# Substitutions in a minibinder against a hemerythrin family protein

The target is a hemerythrin family protein from Aliamphritea.

Target sequence: MEKTSDLIWQDTQHQELFRLIDKIKEDGVEADIFVRLYDYAEHHFSLEEAYMRESGYPDIESHIAAHNKFRQELTNMVTQHHDYDEVLRESLATFLSEWLKRHIWGVDKQFEAYILSSDIK

Starting binder sequence: MKEEIKEELEELLEEVKETDNPTHYGLLALVFAHAVKGAFKAMGKEGSEDVKLTERMIHRFKMVLIEKGLTDEERKQALIKAIEESIKDIEKAM

Co-folded model of the target and the binder:
């Protein structure tokens, strides 16, 4: 997948998230792949939030709000279905992929720019 | 907010008792628990007992989903127990 950030840890985690999202669609996947994906997403969010606090990122509250909106939208998606089947797995993968793209090229890019400008100074 | 969380869990519990799809309801329970944790964190409660309570819920629901070798009925009963324990935790915190 194309590079998503000049922050190596952030790009690495974005790549892994997309890999796990793709695996959700595969036949015979048990719910444990979703648990792995969500655990990884939460670790990713926690690392971003921690780095924002350590660096004094002024827009951290907006970024935390984006992470919470993800949780709410995911809950709504799951609520609209009745079974953990191929239809739900495809819906989850589509939602997660589109959400992650918006997040990467939006608020994550803003944080990346802040860090890179701070490191230059 | 704890009363609302308890009410949502009680509603979920009643639906789980009647479902043929315990894995789906386990998924719903898990995403609900994460959303509650996120809400507490947005209120500035990182590290609080409220957040620790949600972490226990998340752990319980994850274990229901990843446990191998369960029949659908066994998974359903495990989810019921996890929800009941979570309600009990909330009641103790109220």
């Amino acid at each position: 997948m194309e590079k998503t950030s000049d922050l190596i840890w952030q790009d690495t985690q974005h790549q892994e998230l997309f890999r796990l999202i793709d695996k959700i669609k595969e036949d015979g996947v048990e719910a444990d792949i979703f648990v792995r994906l969500y655990d990884y997403a939460e670790h990713h969010f926690s690392l971003e939030e921690a780095y924002m606090r350590e660096s004094g990122y002024p827009d951290i509250e907006s970024h935390i709000a984006a992470h919470n909106k993800f949780r709410q939208e995911l809950t709504n998606m799951v609520t609209q279905h009745h079974d953990y089947d191929e239809v739900l797995r495809e819906s989850l993968a589509t939602f997660l992929s589109e959400w992650l793209k918006r997040h990467i090229w939006g608020v994550d890019k803003q944080f990346e720019a802040y860090i890179l400008s701070s490191d230059i100074k | 907010m704890k009363e609302e969380i308890k009410e949502e869990l009680e509603e979920l519990l009643e639906e789980v008792k009647e479902t043929d799809n315990p894995t789906h309801y386990g998924l719903l329970a898990l995403v609900f628990a994460h959303a509650v944790k996120g809400a507490f964190k947005a209120m500035g409660k990182e590290g609080s007992e409220d957040v620790k309570l949600t972490e226990r819920m998340i752990h319980r629901f994850k274990m229901v989903l990843i446990e191998k070798g369960l029949t659908d009925e066994e998974r359903k009963q495990a989810l019921i127990k996890a929800i009941e324990e979570s309600i009990k935790d909330i009641e103790k915190a109220m």

All structures and binding outcomes here are computed, not measured.

## H34F

What does H34F in the binder do to the interaction with the target?

Prediction: It loosens the interaction relative to the starting design, which is the reference until a mutant improves on it.

H34, in the binder's second helix, rests against target Y38 and E42. Phenylalanine keeps both contacts, while binder L30 gains target V35 and binder V31 loses target F34. A ring with no polar atoms may be a poorer neighbour for the acidic E42.

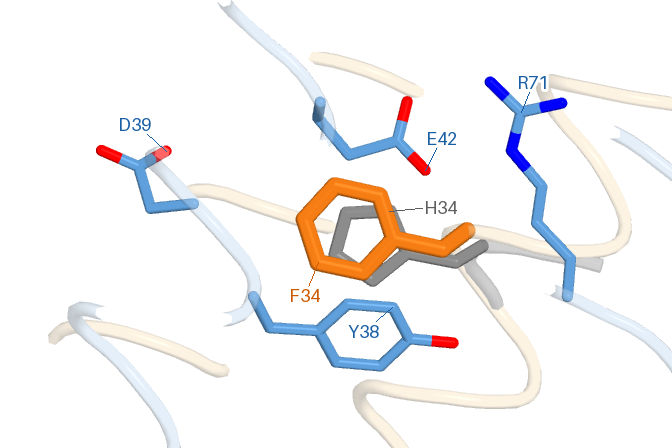
H34F, with the old side chain in gray, the new one in orange, and target Y38, D39, E42 and R71 in blue. Here and below, any dashes link polar atoms that lie close in one sampled model; some don't hold up in repeat predictions, and the text doesn't count them.

## G38L

Which word fits the G38L mutant's binding: stronger or weaker?

Prediction: Weaker, by a wide margin.

Binder G38, further along the second helix, hydrogen-bonds through its backbone to target N68. The mutant cannot be placed reliably on the target, so its contacts are unknown. Glycine probably allows a close approach that leucine obstructs.

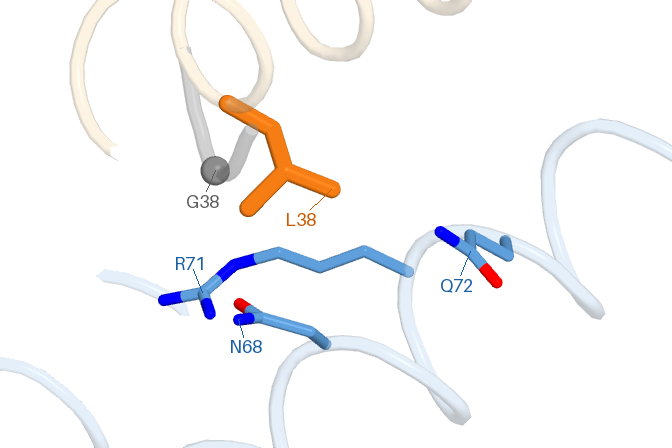
G38L beside target N68, R71 and Q72.

## H34K

Is H34K worth making in the binder?

Prediction: Probably not; binding is expected to fall sharply.

Lysine might seem a natural partner for target E42, yet no dependable bound arrangement emerges. Its flexible chain may be a poor replacement for a compact ring lying against target Y38 and E42.

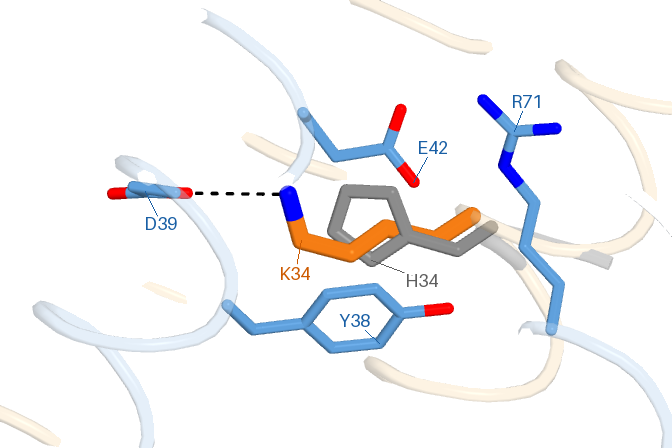
H34K beside target Y38, D39, E42 and R71.

## L27F and K41Y

What do L27F and K41Y together do to the interaction?

Prediction: They loosen it greatly.

In the reference's second helix, L27 nestles against target F34, V78 and Y84, while K41 forms a salt bridge with target E49 near the like-charged R71. The mutant has no convincing placement. Phenylalanine may crowd the hydrophobic patch, and tyrosine cannot keep the salt bridge, but their effects cannot be separated.

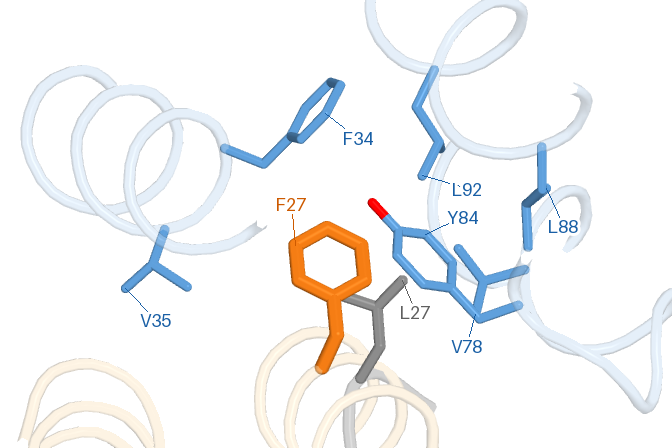
L27F among target F34, V35, V78, Y84, L88 and L92.

## H34M

Is the H34M mutant's binding stronger or weaker?

Prediction: Weaker.

Methionine keeps histidine's contact with target Y38 but loses E42. Packing around Y38 also shifts, as binder I58 and K62 meet it and V31 leaves it. As with phenylalanine, hydrophobic contact alone seems not to replace the polar ring.

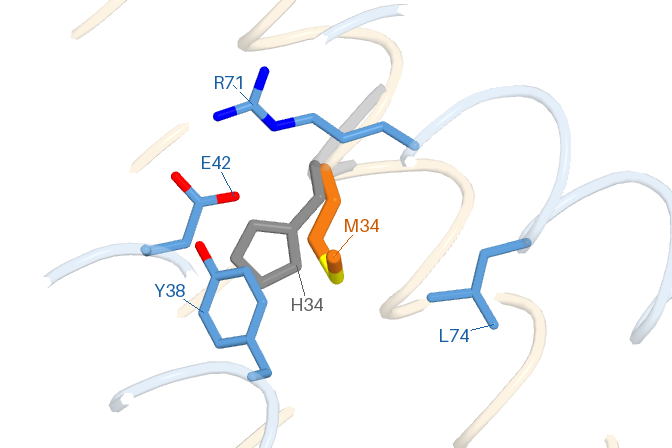
H34M beside target Y38, E42, R71 and L74.

## L27Y and L28A

Are L27Y and L28A worth making together?

Prediction: Probably not; a large drop in binding is expected.

These adjacent binder leucines cover target F34, V78, T79 and Y84 between them. The mutant's position on the target is uncertain. Tyrosine brings bulk and a hydroxyl to a mostly nonpolar patch, and alanine removes packing surface; either could be responsible.

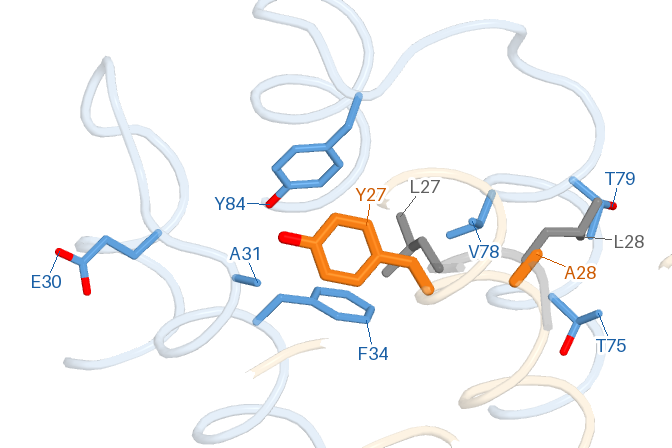
L27Y and L28A near target F34, V78, T79 and Y84.

## V31Y and H34Q

How do V31Y and H34Q affect the interaction?

Prediction: They loosen it severely.

Binder V31 sits amid target F34, Y38, L74, T75 and V78, a helical turn from binder H34 and its contacts with target Y38 and E42. No trustworthy complex is obtained for the mutant. Tyrosine is plausibly too large for the valine's site, though losing the histidine ring may also contribute.

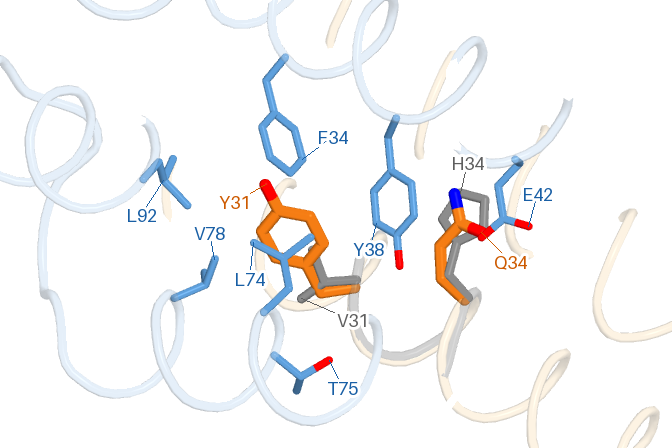
V31Y and H34Q, laid onto the reference's pose, near target F34, Y38, E42, L74, T75 and V78.

## T23Q and G38S

With T23Q and G38S, is binding stronger or weaker?

Prediction: Weaker.

Early in the binder's second helix, Q23 keeps threonine's contact with target Y84 and adds a hydrogen bond to the backbone of target A31, which binder L27 now touches too. Binder S38 still hydrogen-bonds to target N68. However, binder V31 loses target L74, and binder K41 loses its salt bridge. Serine may nudge the helix aside, but neither substitution is tested alone.

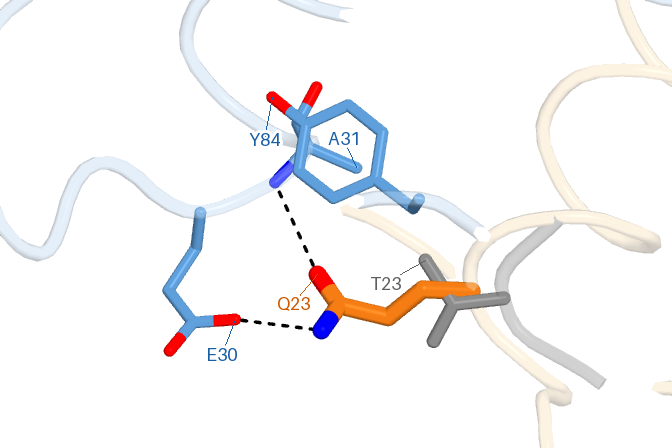
T23Q beside target E30, A31 and Y84.

## L30R

Would L30R be worth making?

Prediction: Probably not; binding is expected to fall.

L30, in the binder's second helix, only grazes target F34 and V35. Arginine lies against V35 and forms a salt bridge with target D39. These apparent gains do not explain the result.

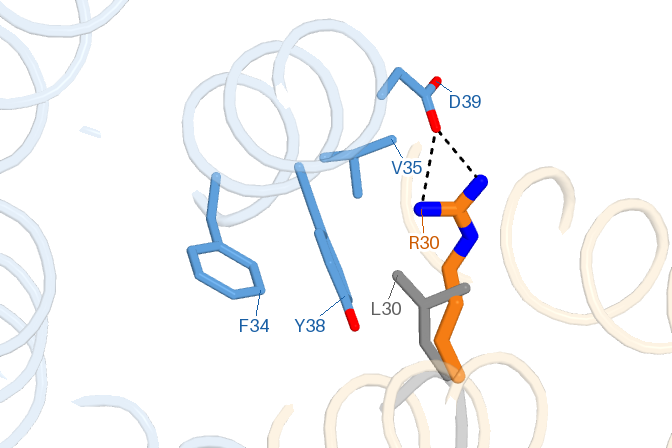
L30R beside target F34, V35, Y38 and D39.

## G38V

What does G38V do to the interaction?

Prediction: It loosens it.

Valine touches target R71, but the backbone hydrogen bond to target N68 disappears. Binder V31 also loses target F34 and L74, and binder K41 loses target E49. Together with the leucine and serine mutants, this suggests that a side chain here disturbs how the helix sits.

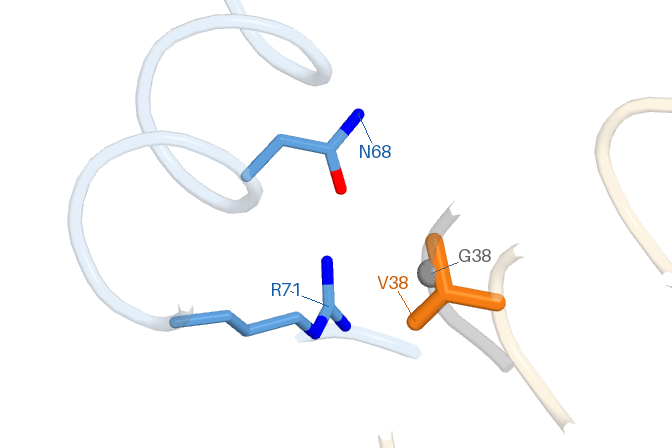
G38V beside target N68 and R71.

## H24Y

Which word fits the H24Y mutant's binding: stronger or weaker?

Prediction: Much stronger. This mutant becomes the reference.

H24, early in the binder's second helix, hydrogen-bonds to the backbone of target V78 and H81 and touches both, along with H82 and D83. Tyrosine preserves all of this and also reaches target Y84 and L88, while binder A35 gains contact with target R71. The larger ring probably fills the space beside this target loop more fully without giving up hydrogen bonding.

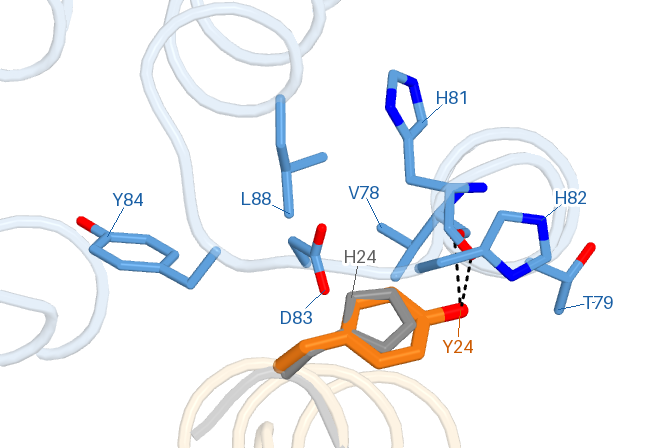
H24Y among target V78, H81, H82, D83, Y84 and L88.

## N21S and V31T

Are N21S and V31T worth adding?

Prediction: Probably, yes; a gain in binding is expected. Both join H24Y in the reference.

In the binder loop before the second helix, S21 touches and hydrogen-bonds to target D83, as asparagine does. Binder T31 loses target Y38 but keeps F34, L74 and T75, and adds a hydrogen bond to T75 alongside the existing backbone one. Threonine offers a hydroxyl on a valine-sized frame, a plausible source of the gain, although N21S may contribute.

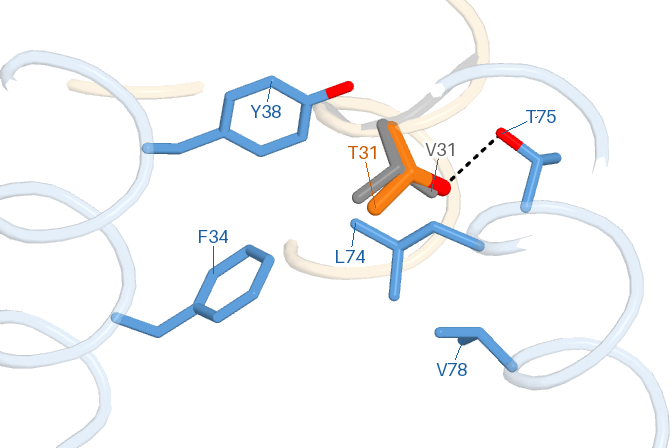
V31T among target F34, Y38, L74, T75 and V78.

## Y24I and D89E

What do Y24I and D89E do to the interaction?

Prediction: They loosen it, so the reference stays.

Binder I24 still touches target H81, H82 and D83, but loses tyrosine's hydrogen bonds and its packing with V78 and L88. Binder L27 also loses target V78, and binder L30 loses target F34. Position 89, in the binder's fourth helix, makes no lasting target contact with either side chain, so Y24I is the likelier cause.

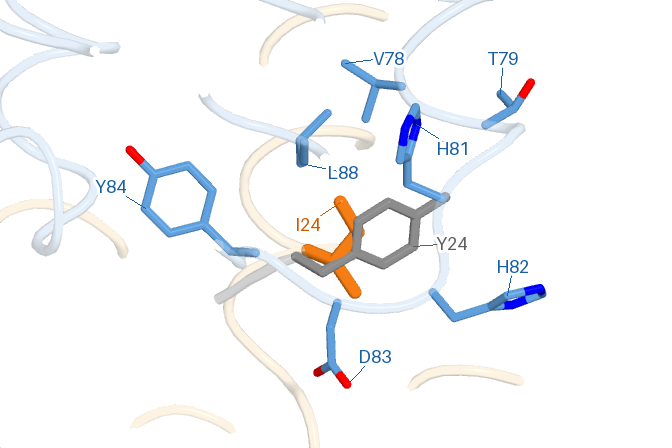
Y24I among target V78, H81, H82, D83 and L88.

## K62P and I66L

Is binding stronger or weaker with K62P and I66L?

Prediction: Weaker.

Both positions lie in the binder's third helix and stay against target V35. Proline forfeits lysine's salt bridge with target D39, and leucine loses isoleucine's contact with target D32. Packing shifts along the second helix too, where binder T31 leaves target F34 and L74. The lost charge pair and proline's tendency to distort helices are plausible causes, though I66L may share the cost.

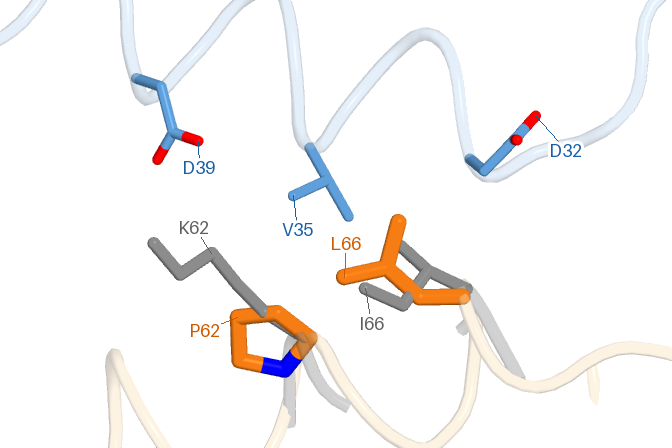
K62P and I66L beside target D32, V35 and D39.

## L65E and I66S

Is the pair L65E and I66S worth making?

Prediction: Probably not; binding is expected to drop steeply.

In the binder's third helix, E65 keeps leucine's contacts with target A31 and V35, but sets a charge against these nonpolar residues. S66 only brushes target D32 and V35, where isoleucine packs. Elsewhere, the losses include binder Y24's contact with target L88. Together the substitutions probably strip the hydrophobic cover from target V35.

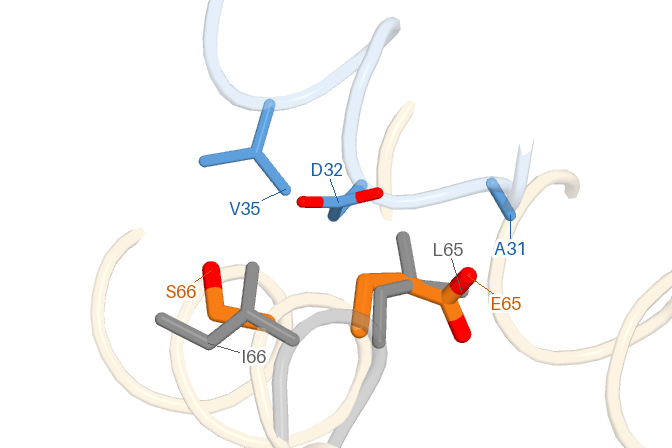
L65E and I66S beside target A31, D32 and V35.

## E46W and K68H

How do E46W and K68H affect the interaction?

Prediction: They loosen it greatly.

Both binder loop residues form salt bridges in the reference: E46 with target R53, and K68 with target E30 and D32. Tryptophan instead leans on target E49 and R53, while histidine scarcely reaches D32. Binder Y24 and T31 lose some packing as well. The new aromatic contact apparently cannot make up for losing charge pairing at both sites.

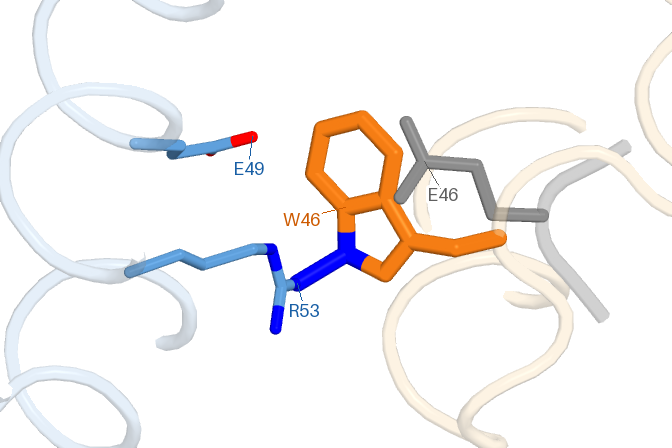
E46W beside target E49 and R53.

## L28V and A35S

With L28V and A35S, is binding stronger or weaker?

Prediction: Neither; about equal. The reference is kept.

In the binder's second helix, the shorter V28 retains target T79 but loses V78. S35 trades alanine's packing against target R71 for hydrogen bonds to that residue's backbone and to target T75. Meanwhile, binder T31 loses its added hydrogen bond to T75, and binder L27 loses V78. Gains and losses may cancel.

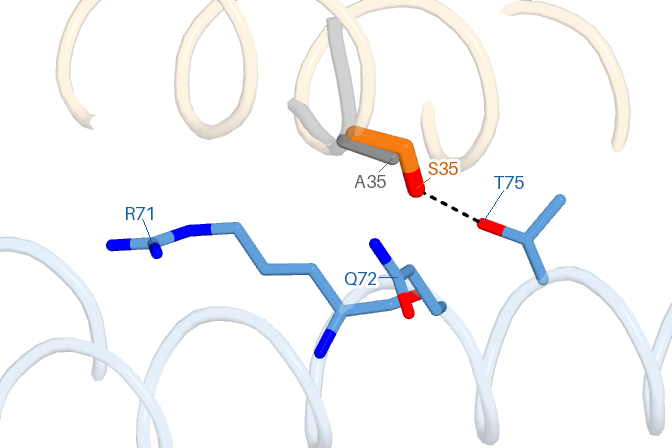
A35S beside target R71, Q72 and T75.

## The best design: N21S, H24Y and V31T

The best design carries these three substitutions. It is predicted to bind far more strongly than the starting binder, and its interface is modelled with confidence.

Final binder sequence: MKEEIKEELEELLEEVKETDSPTYYGLLALTFAHAVKGAFKAMGKEGSEDVKLTERMIHRFKMVLIEKGLTDEERKQALIKAIEESIKDIEKAM

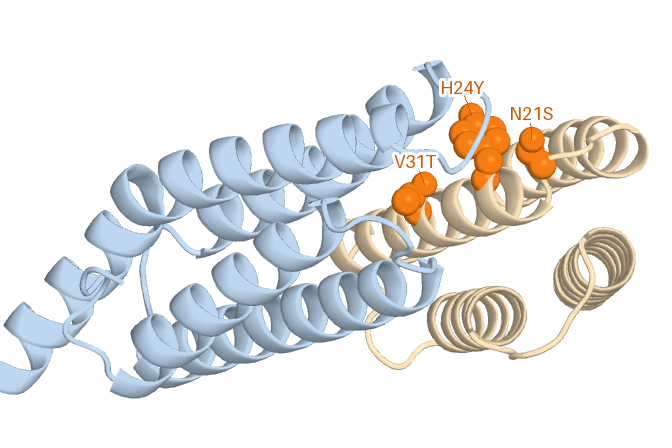
The whole final complex, with the target in pale blue, the binder in pale orange, and the side chains changed by N21S, H24Y and V31T as orange spheres.

## What this target wants from a binder

The predictions favor an interface built on the binder's second helix. The clearest preference is for tyrosine at position 24, which hydrogen-bonds to the target backbone and reaches target L88. Aliphatic side chains at binder positions 27 and 28 cover target V78, and a small branched residue suits position 31, with threonine favored when paired with S21. Histidine at binder position 34 and glycine at 38 fare better than every alternative tried.

Around this helix, the predictions favor hydrophobic binder residues at 65 and 66 over target V35, along with complementary charges: binder E46 for target R53, binder K62 for target D39, and binder K68 for target E30 and D32.

They disfavor a side chain at binder position 38 and arginine at 30. Paired substitutions also argue, less directly, against aromatic rings at 27 or 31, isoleucine at 24, proline at 62, polar residues at 65 and 66, and removal of the loop salt bridges.